Nanobody substitutions against a bacterial carrier domain

The target was a carrier domain-containing protein from Pseudonocardiaceae, possibly a single domain of a larger chain.

Target sequence: MTTNEAVDSVADSEVATRISAYVETKAKAAVAHDTDLAEAGILTSMVAMEMVVFLESAFEISIIGRDLKMDNFRTVNTMAALVTRLRETAADA

Starting nanobody: QVQLVESGGGLVQAGGSLRLSCTASGRTFSTAVMAWFRQAPGKERDRVSAISKSGSRTWYHDSVKGRFTISRDNAKNTVYLQMNSLKPEDTAVYYCAALVYLGDDIFDSTTYWGQGTQVTVSS

Computed backbone of the complex, before any changes:
């Protein structure tokens, strides 16, 4: 229960923290990790483009095709999950 | 296409109140998340408040929470910002924004901006 889940939790938390910090520069306010960024008015089309660029650069991943679904970008948590998945895919390639 | 027209700005003394309105024309207003932003001289444009498509969820910048209330009337294609207990630091140009998400892809979205209405709060 503990070691593997703790490592995944810490990795997701550290990724989520970095994403949260970036989101907060755009919102100019604290943002909960489960806040719907589209409904909160943060995820404008410009911010969406900036977010993709940020995630690709910060985490050395590529976000294309079906990974550009809105649901992957609705919250800090879902973006952290996307990043974690894509980093695992990139390591296997 | 959505066109947004703000109204209700003006000069008010500290402690006073103003109600901003933003009326949308063109496409269906009810499919948009509506938001108010403000920009003070020398500062970046900051989000003040937002309201979900249905009106069921709202968000506020911490500096205005408890003083400002966002609401919408989808029958009139209008979003409102009731601003109470106004302070000089609330002085800014206030912009209405409509965030329209047309599909599942994050790039299938458009943000429409109004021209802005000036709010000036004197001490």
């Amino acid at each position: 229960m503990t070691t593997n889940e703790a490592v995944d939790s810490v990795a997701d938390s550290e990724v989520a923290t970095r994403i949260s910090a970036y989101v907060e520069t755009k919102a100019k306010a604290a943002v909960a990790h489960d806040t719907d960024l589209a409904e909160a008015g943060i995820l404008t089309s410009m911010v969406a483009m900036e977010m993709v660029v940020f995630l690709e650069s910060a985490f050395e991943i590529s976000i294309i095709g079906r990974d550009l679904k809105m649901d992957n970008f609705r919250t800090v948590n879902t973006m952290a999950a996307l990043v974690t998945r894509l980093r695992e895919t990139a390591a296997d390639a | 296409q959505v066109q947004l027209v703000e109204s209700g700005g003006g000069l008010v003394q500290a402690g006073g109140s103003l109600r901003l309105s933003c009326t949308a024309s063109g496409r269906t207003f009810s499919t948009a998340v509506m938001a108010w932003f403000r920009q003070a001289p020398g500062k970046e444009r900051d989000r003040v408040s937002a309201i979900s498509k249905s009106g069921s969820r709202t968000w506020y910048h911490d500096s205005v929470k408890g003083r400002f209330t966002i609401s919408r009337d989808n029958a009139k294609n209008t979003v409102y910002l009731q601003m109470n207990s106004l302070k000089p630091e609330d002085t800014a140009v206030y912009y209405c924004a409509a965030l329209v998400y047309l599909g599942d892809d994050i790039f299938d979205s458009t943000t429409y901006w109004g021209q802005g209405t000036q709010v000036t709060v004197s001490s």

Both chains are numbered sequentially, without an antibody numbering scheme. The target's site included a surface stretch from Ala38 to Thr44, the helix beginning at Ser45, and a nearby patch bearing Leu68, Met70 and Phe73. Every structure and outcome here came from a prediction model, and nothing was measured experimentally.

The first variant combined I106M and T111A in the nanobody's CDR3. Ile106 had nestled among the target's Ala48, Leu68, Met70 and Phe73, with a backbone hydrogen bond to Leu68, while Thr111 rested on target Thr44. The variant was less likely than the start to bind, by the model. It had no reliable pose from which to read contacts, and neither substitution could be blamed alone.

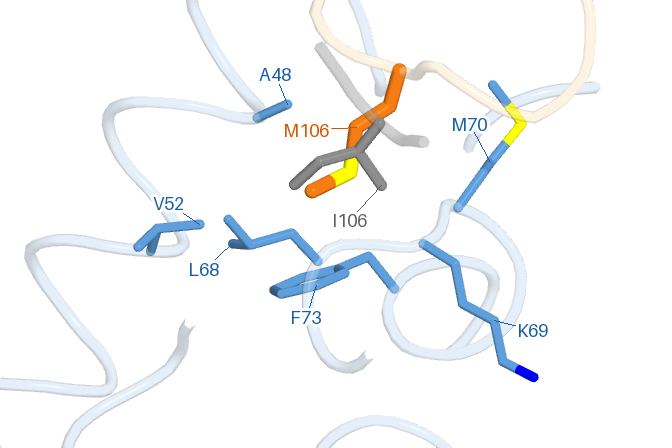
I106M is shown near Ala48, Leu68, Met70 and Phe73, with the old side chain gray, the new one orange and target residues blue. Here and below, any dashes link polar atoms that lie close in one sampled model; the text counts only contacts that most of the models share.

W59S replaced a CDR2 tryptophan that lay against the target's Glu39 and Ala40. The model rated binding far less likely and could not place the nanobody with confidence. Serine was probably too small to cover the same surface.

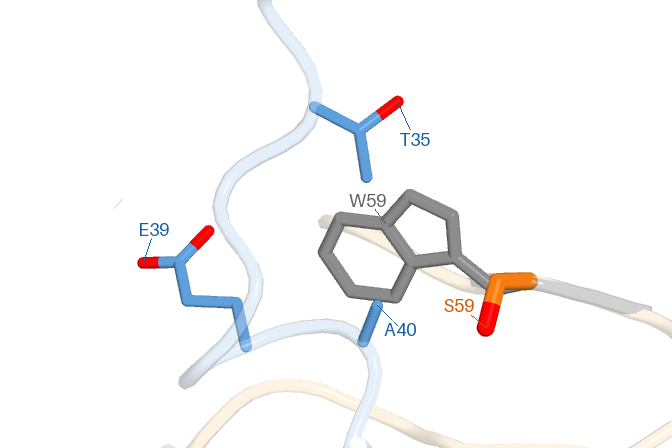
W59S is overlaid on the earlier pose beside Glu39 and Ala40.

I106D put a carboxylate where isoleucine had met the target's hydrophobic patch. Binding became much less likely, by the model, and the pose was uncertain. Burying a charge without a partner is costly, which could explain the loss.

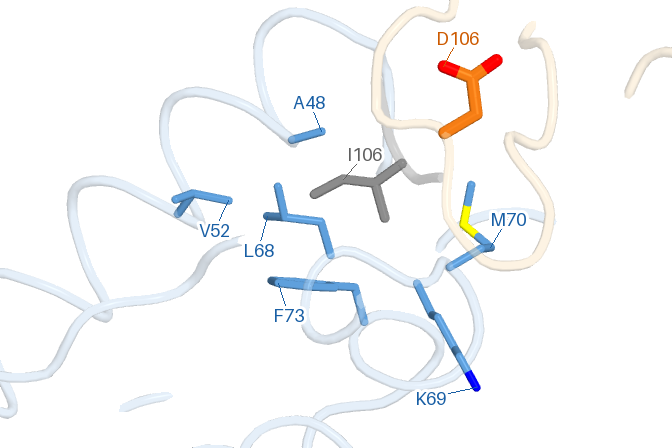
I106D is overlaid on the earlier pose near Leu68, Met70 and Phe73.

V33I lengthened a CDR1 residue touching target Glu39. It came with Y101T, at a CDR3 tyrosine that contacted the target's Ala38 and Met70 and hydrogen-bonded to the Leu43 backbone. The pair was far less likely to bind, by the model. No dependable pose emerged, and crowding at 33 or loss of the ring at 101 were both plausible causes.

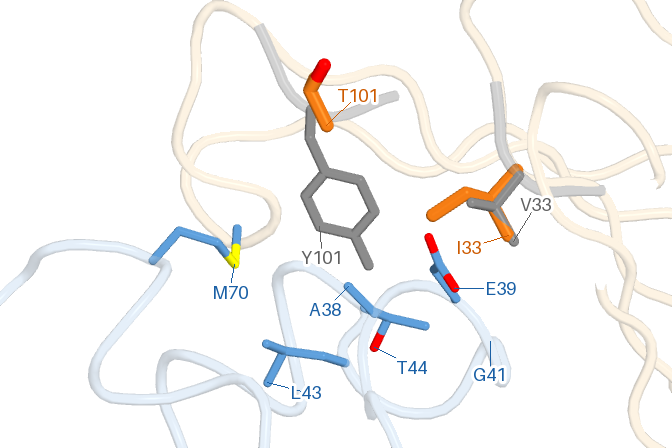
V33I and Y101T are overlaid on the earlier pose near Ala38, Glu39, Leu43 and Met70.

W59N, D104W and I106Y together altered the cover over target Glu39 and Ala40, a residue sharing a backbone hydrogen bond with target Met70, and the isoleucine in the hydrophobic patch. The predicted likelihood of binding fell sharply. Placement was unreliable, though the earlier changes at 59 and 106 made both positions suspects.

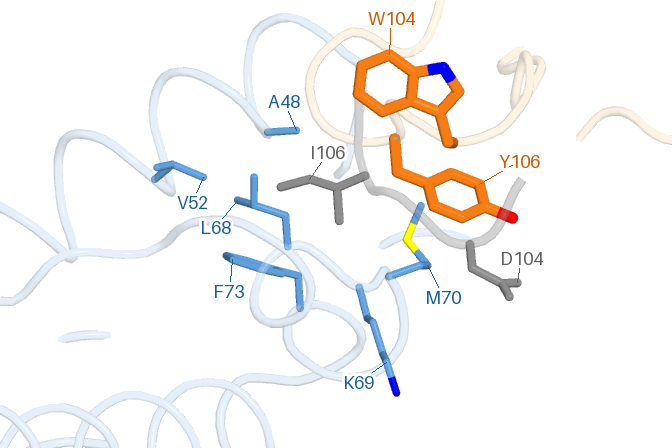
I106Y and D104W are overlaid on the earlier pose near Leu68, Met70 and Phe73.

I106Y was next paired with T111I, which removed the hydroxyl from the residue touching target Thr44. The model judged this variant far less likely to bind and gave no trustworthy pose. Tyrosine may have been too bulky for the patch, although it was never tested alone.

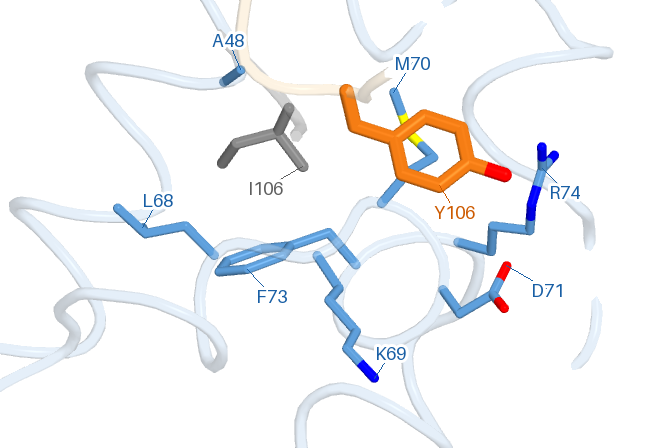
I106Y is overlaid on the earlier pose near Ala48, Leu68, Met70 and Phe73.

L99T joined I106M and T111A, shortening a CDR3 leucine that leaned on the target's Gly41 and Thr44. This variant was much less likely than the start to bind, by the model. Its pose was unresolved, but the drop exceeded that of the other two substitutions without L99T, suggesting that leucine supplied useful nonpolar contact.

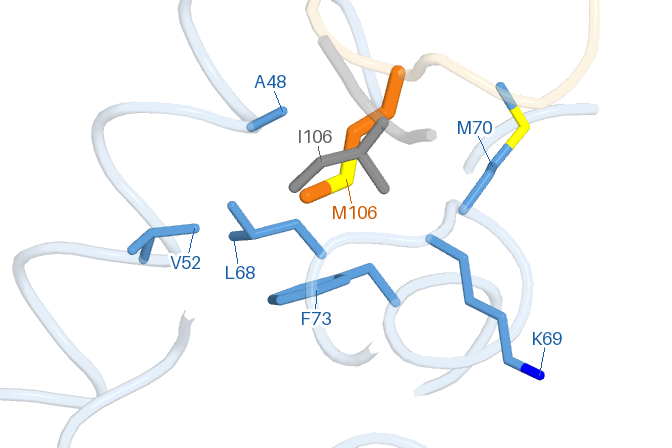
I106M is shown near Ala48, Leu68, Met70 and Phe73.

Y101F, D104E and I106Y changed the CDR3 residues surrounding target Met70, removing a hydroxyl, lengthening an acid and adding a ring. By the model, binding was far less likely. With no firm pose, and tyrosine again at 106, little could be learned about the two conservative substitutions.

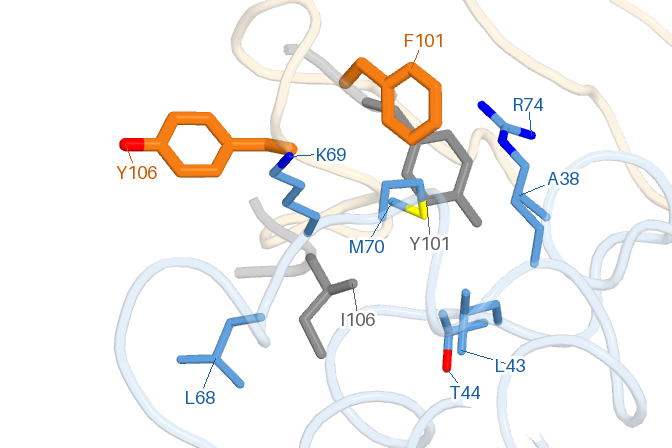
I106Y and Y101F are overlaid on the earlier pose near Ala38, Leu43, Leu68 and Met70.

I106K brought a long, positive side chain to the isoleucine's place beside target Leu68 and Phe73. The modelled chance of binding dropped steeply, and the docking was uncertain. Like aspartate, lysine probably suited these nonpolar surroundings poorly.

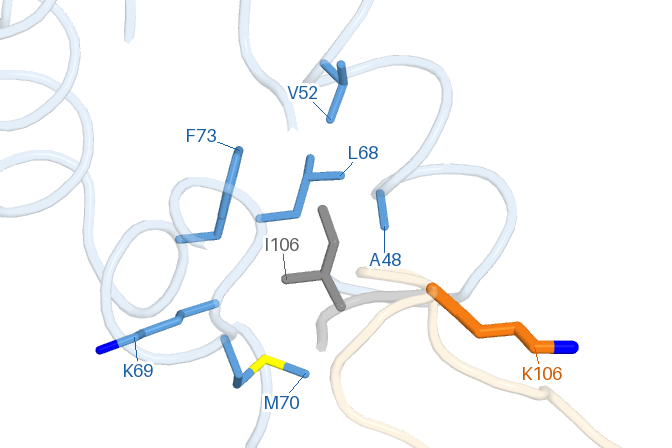
I106K is overlaid on the earlier pose near Leu68, Met70 and Phe73.

S52Y enlarged a CDR2 serine that only grazed target Glu39. The nanobody became far less likely to bind, by the model. No secure pose showed why, but a residue making little contact may still lack room for a ring.

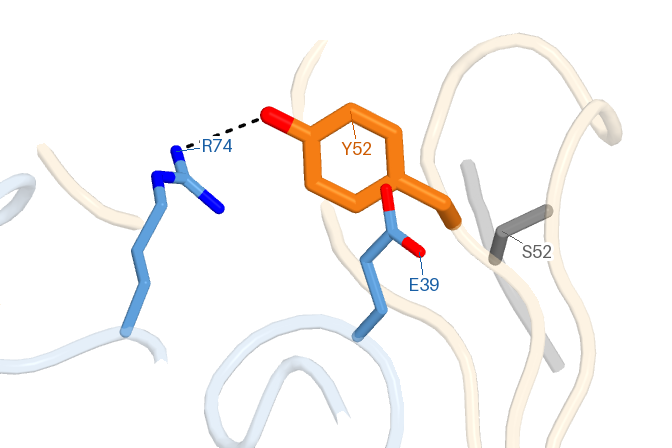
S52Y is shown with Glu39 and Arg74.

V33L exchanged the valine against target Glu39 for a longer hydrophobic residue. The model found binding less likely and left the pose in doubt. Since the variant with isoleucine here had also lost ground, space may have been tight.

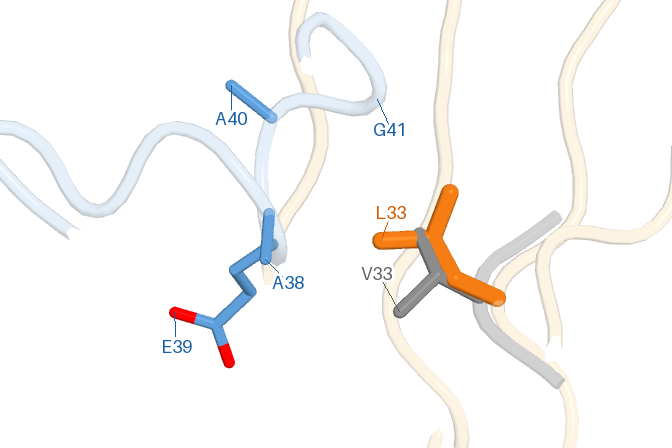
V33L is shown beside Ala38, Glu39 and Ala40.

I106G removed the side chain that had reached into the target's hydrophobic patch. This was much less likely to bind, by the model, and yielded no convincing pose. Glycine could in principle keep the backbone hydrogen bond, but probably left a cavity and loosened the loop.

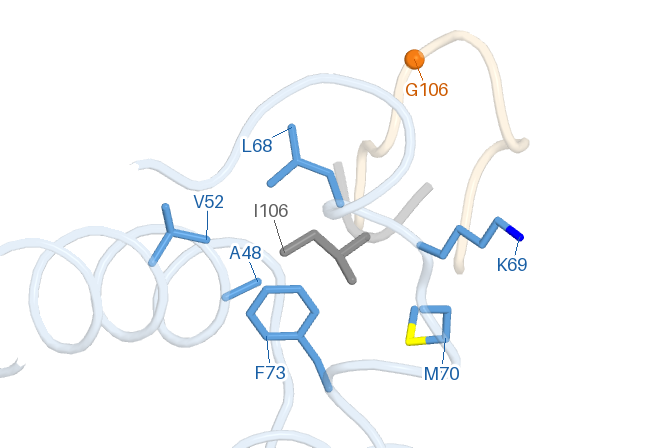
I106G is overlaid on the earlier pose near Ala48, Leu68, Met70 and Phe73.

T111D placed an acid at the CDR3 position resting on target Thr44. The variant was far more likely to bind, by the model, and replaced the start as the best design so far. Asp111 kept that contact and hydrogen-bonded to both the backbone and side chain of target Ser45. Elsewhere, nanobody Arg57 gained a salt bridge to target Glu39. The start of a helix exposes backbone NH groups and carries partial positive charge, so it probably suited a carboxylate better than threonine, alanine or isoleucine.

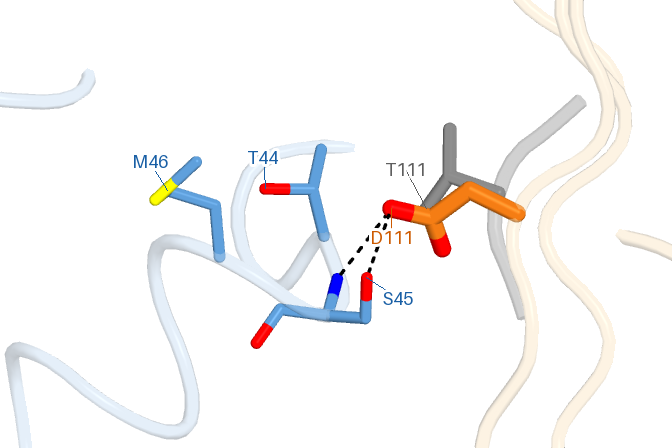
T111D is shown beside Thr44, Ser45 and Met46.

With Asp111 retained, Y101W enlarged the ring touching the target's Ala38, Leu43 and Met70, and S109V replaced a CDR3 serine that brushed target Ser45. The model rated the pair more likely to bind, making it the best design so far. Trp101 lost the hydrogen bond but lay against Ala38, Leu43 and Met70, Val109 contacted Thr44 and Ser45, and nanobody Asp105 now met target Leu68. Added nonpolar contact probably helped, though the credit could not be divided.

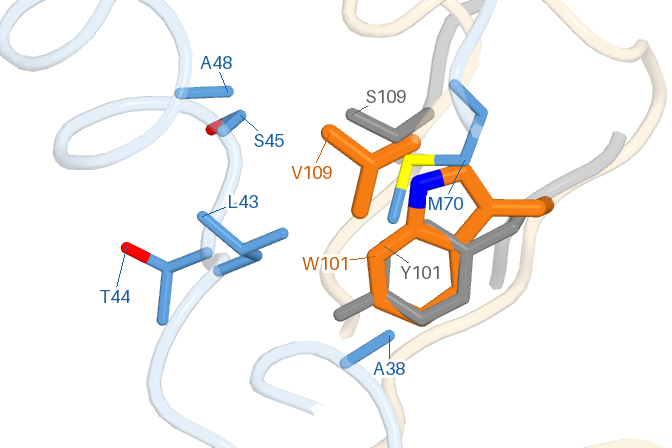
Y101W and S109V are shown near Ala38, Leu43, Thr44, Ser45 and Met70.

On that background, R57G, D105N and V109A changed the CDR2 arginine paired with target Glu39, the aspartate on Leu68, and the valine on Thr44 and Ser45. Binding was less likely, by the model, so these were not kept. Gly57 made no lasting contact, Asn105 only skimmed target Leu68, Lys69 and Met70, and Ala109 reached Ser45 alone. Any of these losses could have contributed.

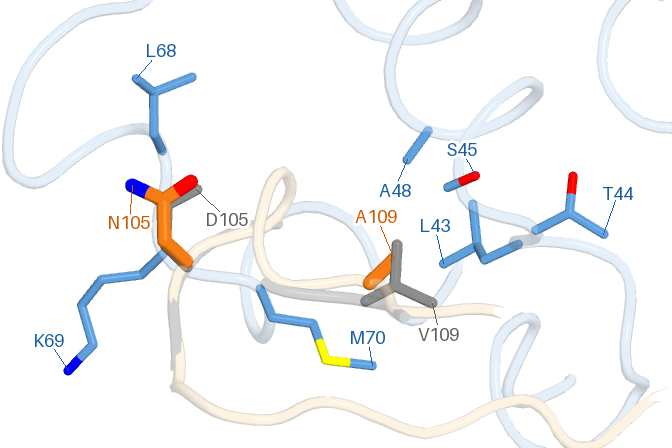
V109A and D105N are shown near Thr44, Ser45, Leu68, Lys69 and Met70.

R57E, L102P and D105F were made on the same background. They reversed the charge facing target Glu39, changed a CDR3 leucine with no persistent target contact, and replaced the acid on Leu68 with a ring. The variant was more likely to bind, by the model, and all three were kept. Phe105 lay against target Leu68 and Lys69. Neither Glu57 nor Pro102 held a contact, but nanobody Lys53 took over the salt bridge to Glu39, so Arg57 was evidently replaceable. Phenylalanine may have suited Leu68 better, and proline may have stiffened the loop, but neither was tested alone.

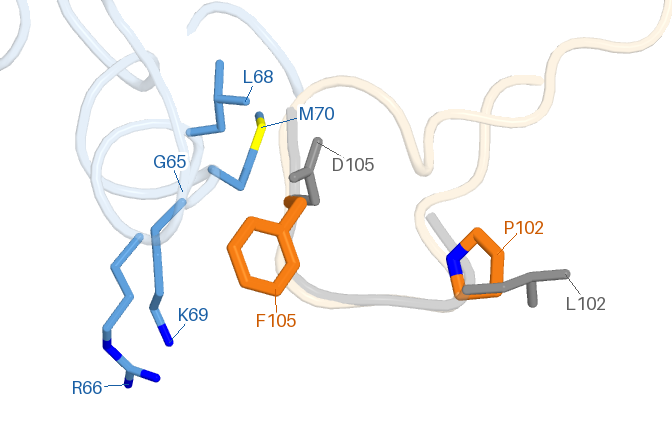
D105F and L102P are shown near Leu68, Lys69 and Met70.

That variant was the best overall, carrying R57E, Y101W, L102P, D105F, S109V and T111D. It had a confidently predicted interface and was far more likely than the start to bind, by the model.

Final nanobody: QVQLVESGGGLVQAGGSLRLSCTASGRTFSTAVMAWFRQAPGKERDRVSAISKSGSETWYHDSVKGRFTISRDNAKNTVYLQMNSLKPEDTAVYYCAALVWPGDFIFDVTDYWGQGTQVTVSS

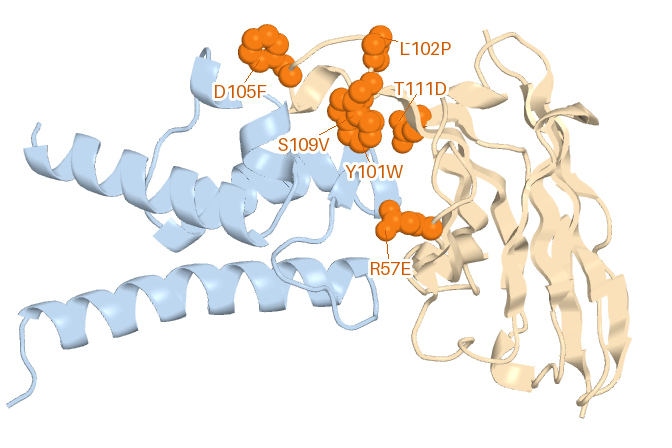
The final complex shows the target in pale blue and the nanobody in pale orange, with substituted side chains as orange spheres.

The predictions favored a hydrophobic CDR3 with a well-placed acid. Nanobody Ile106 filled the target's Ala48, Leu68, Met70 and Phe73 patch, the unvaried Phe107 covered Met49 and Val52, and positions 104 and 106 supplied backbone hydrogen bonds. Asp111 at target Ser45 gave the clearest single gain. Trp101, Phe105 and Val109 added nonpolar contact, although each arrived with other substitutions. Along the target's Glu39 to Thr44 stretch, the model favored keeping nanobody Val33, Trp59 and Leu99, and the best design retained a positive partner for Glu39. The predictions argued against charge or glycine at 106, and less directly against methionine or tyrosine there. They also disfavored shrinking Trp59 or enlarging Val33 or Ser52.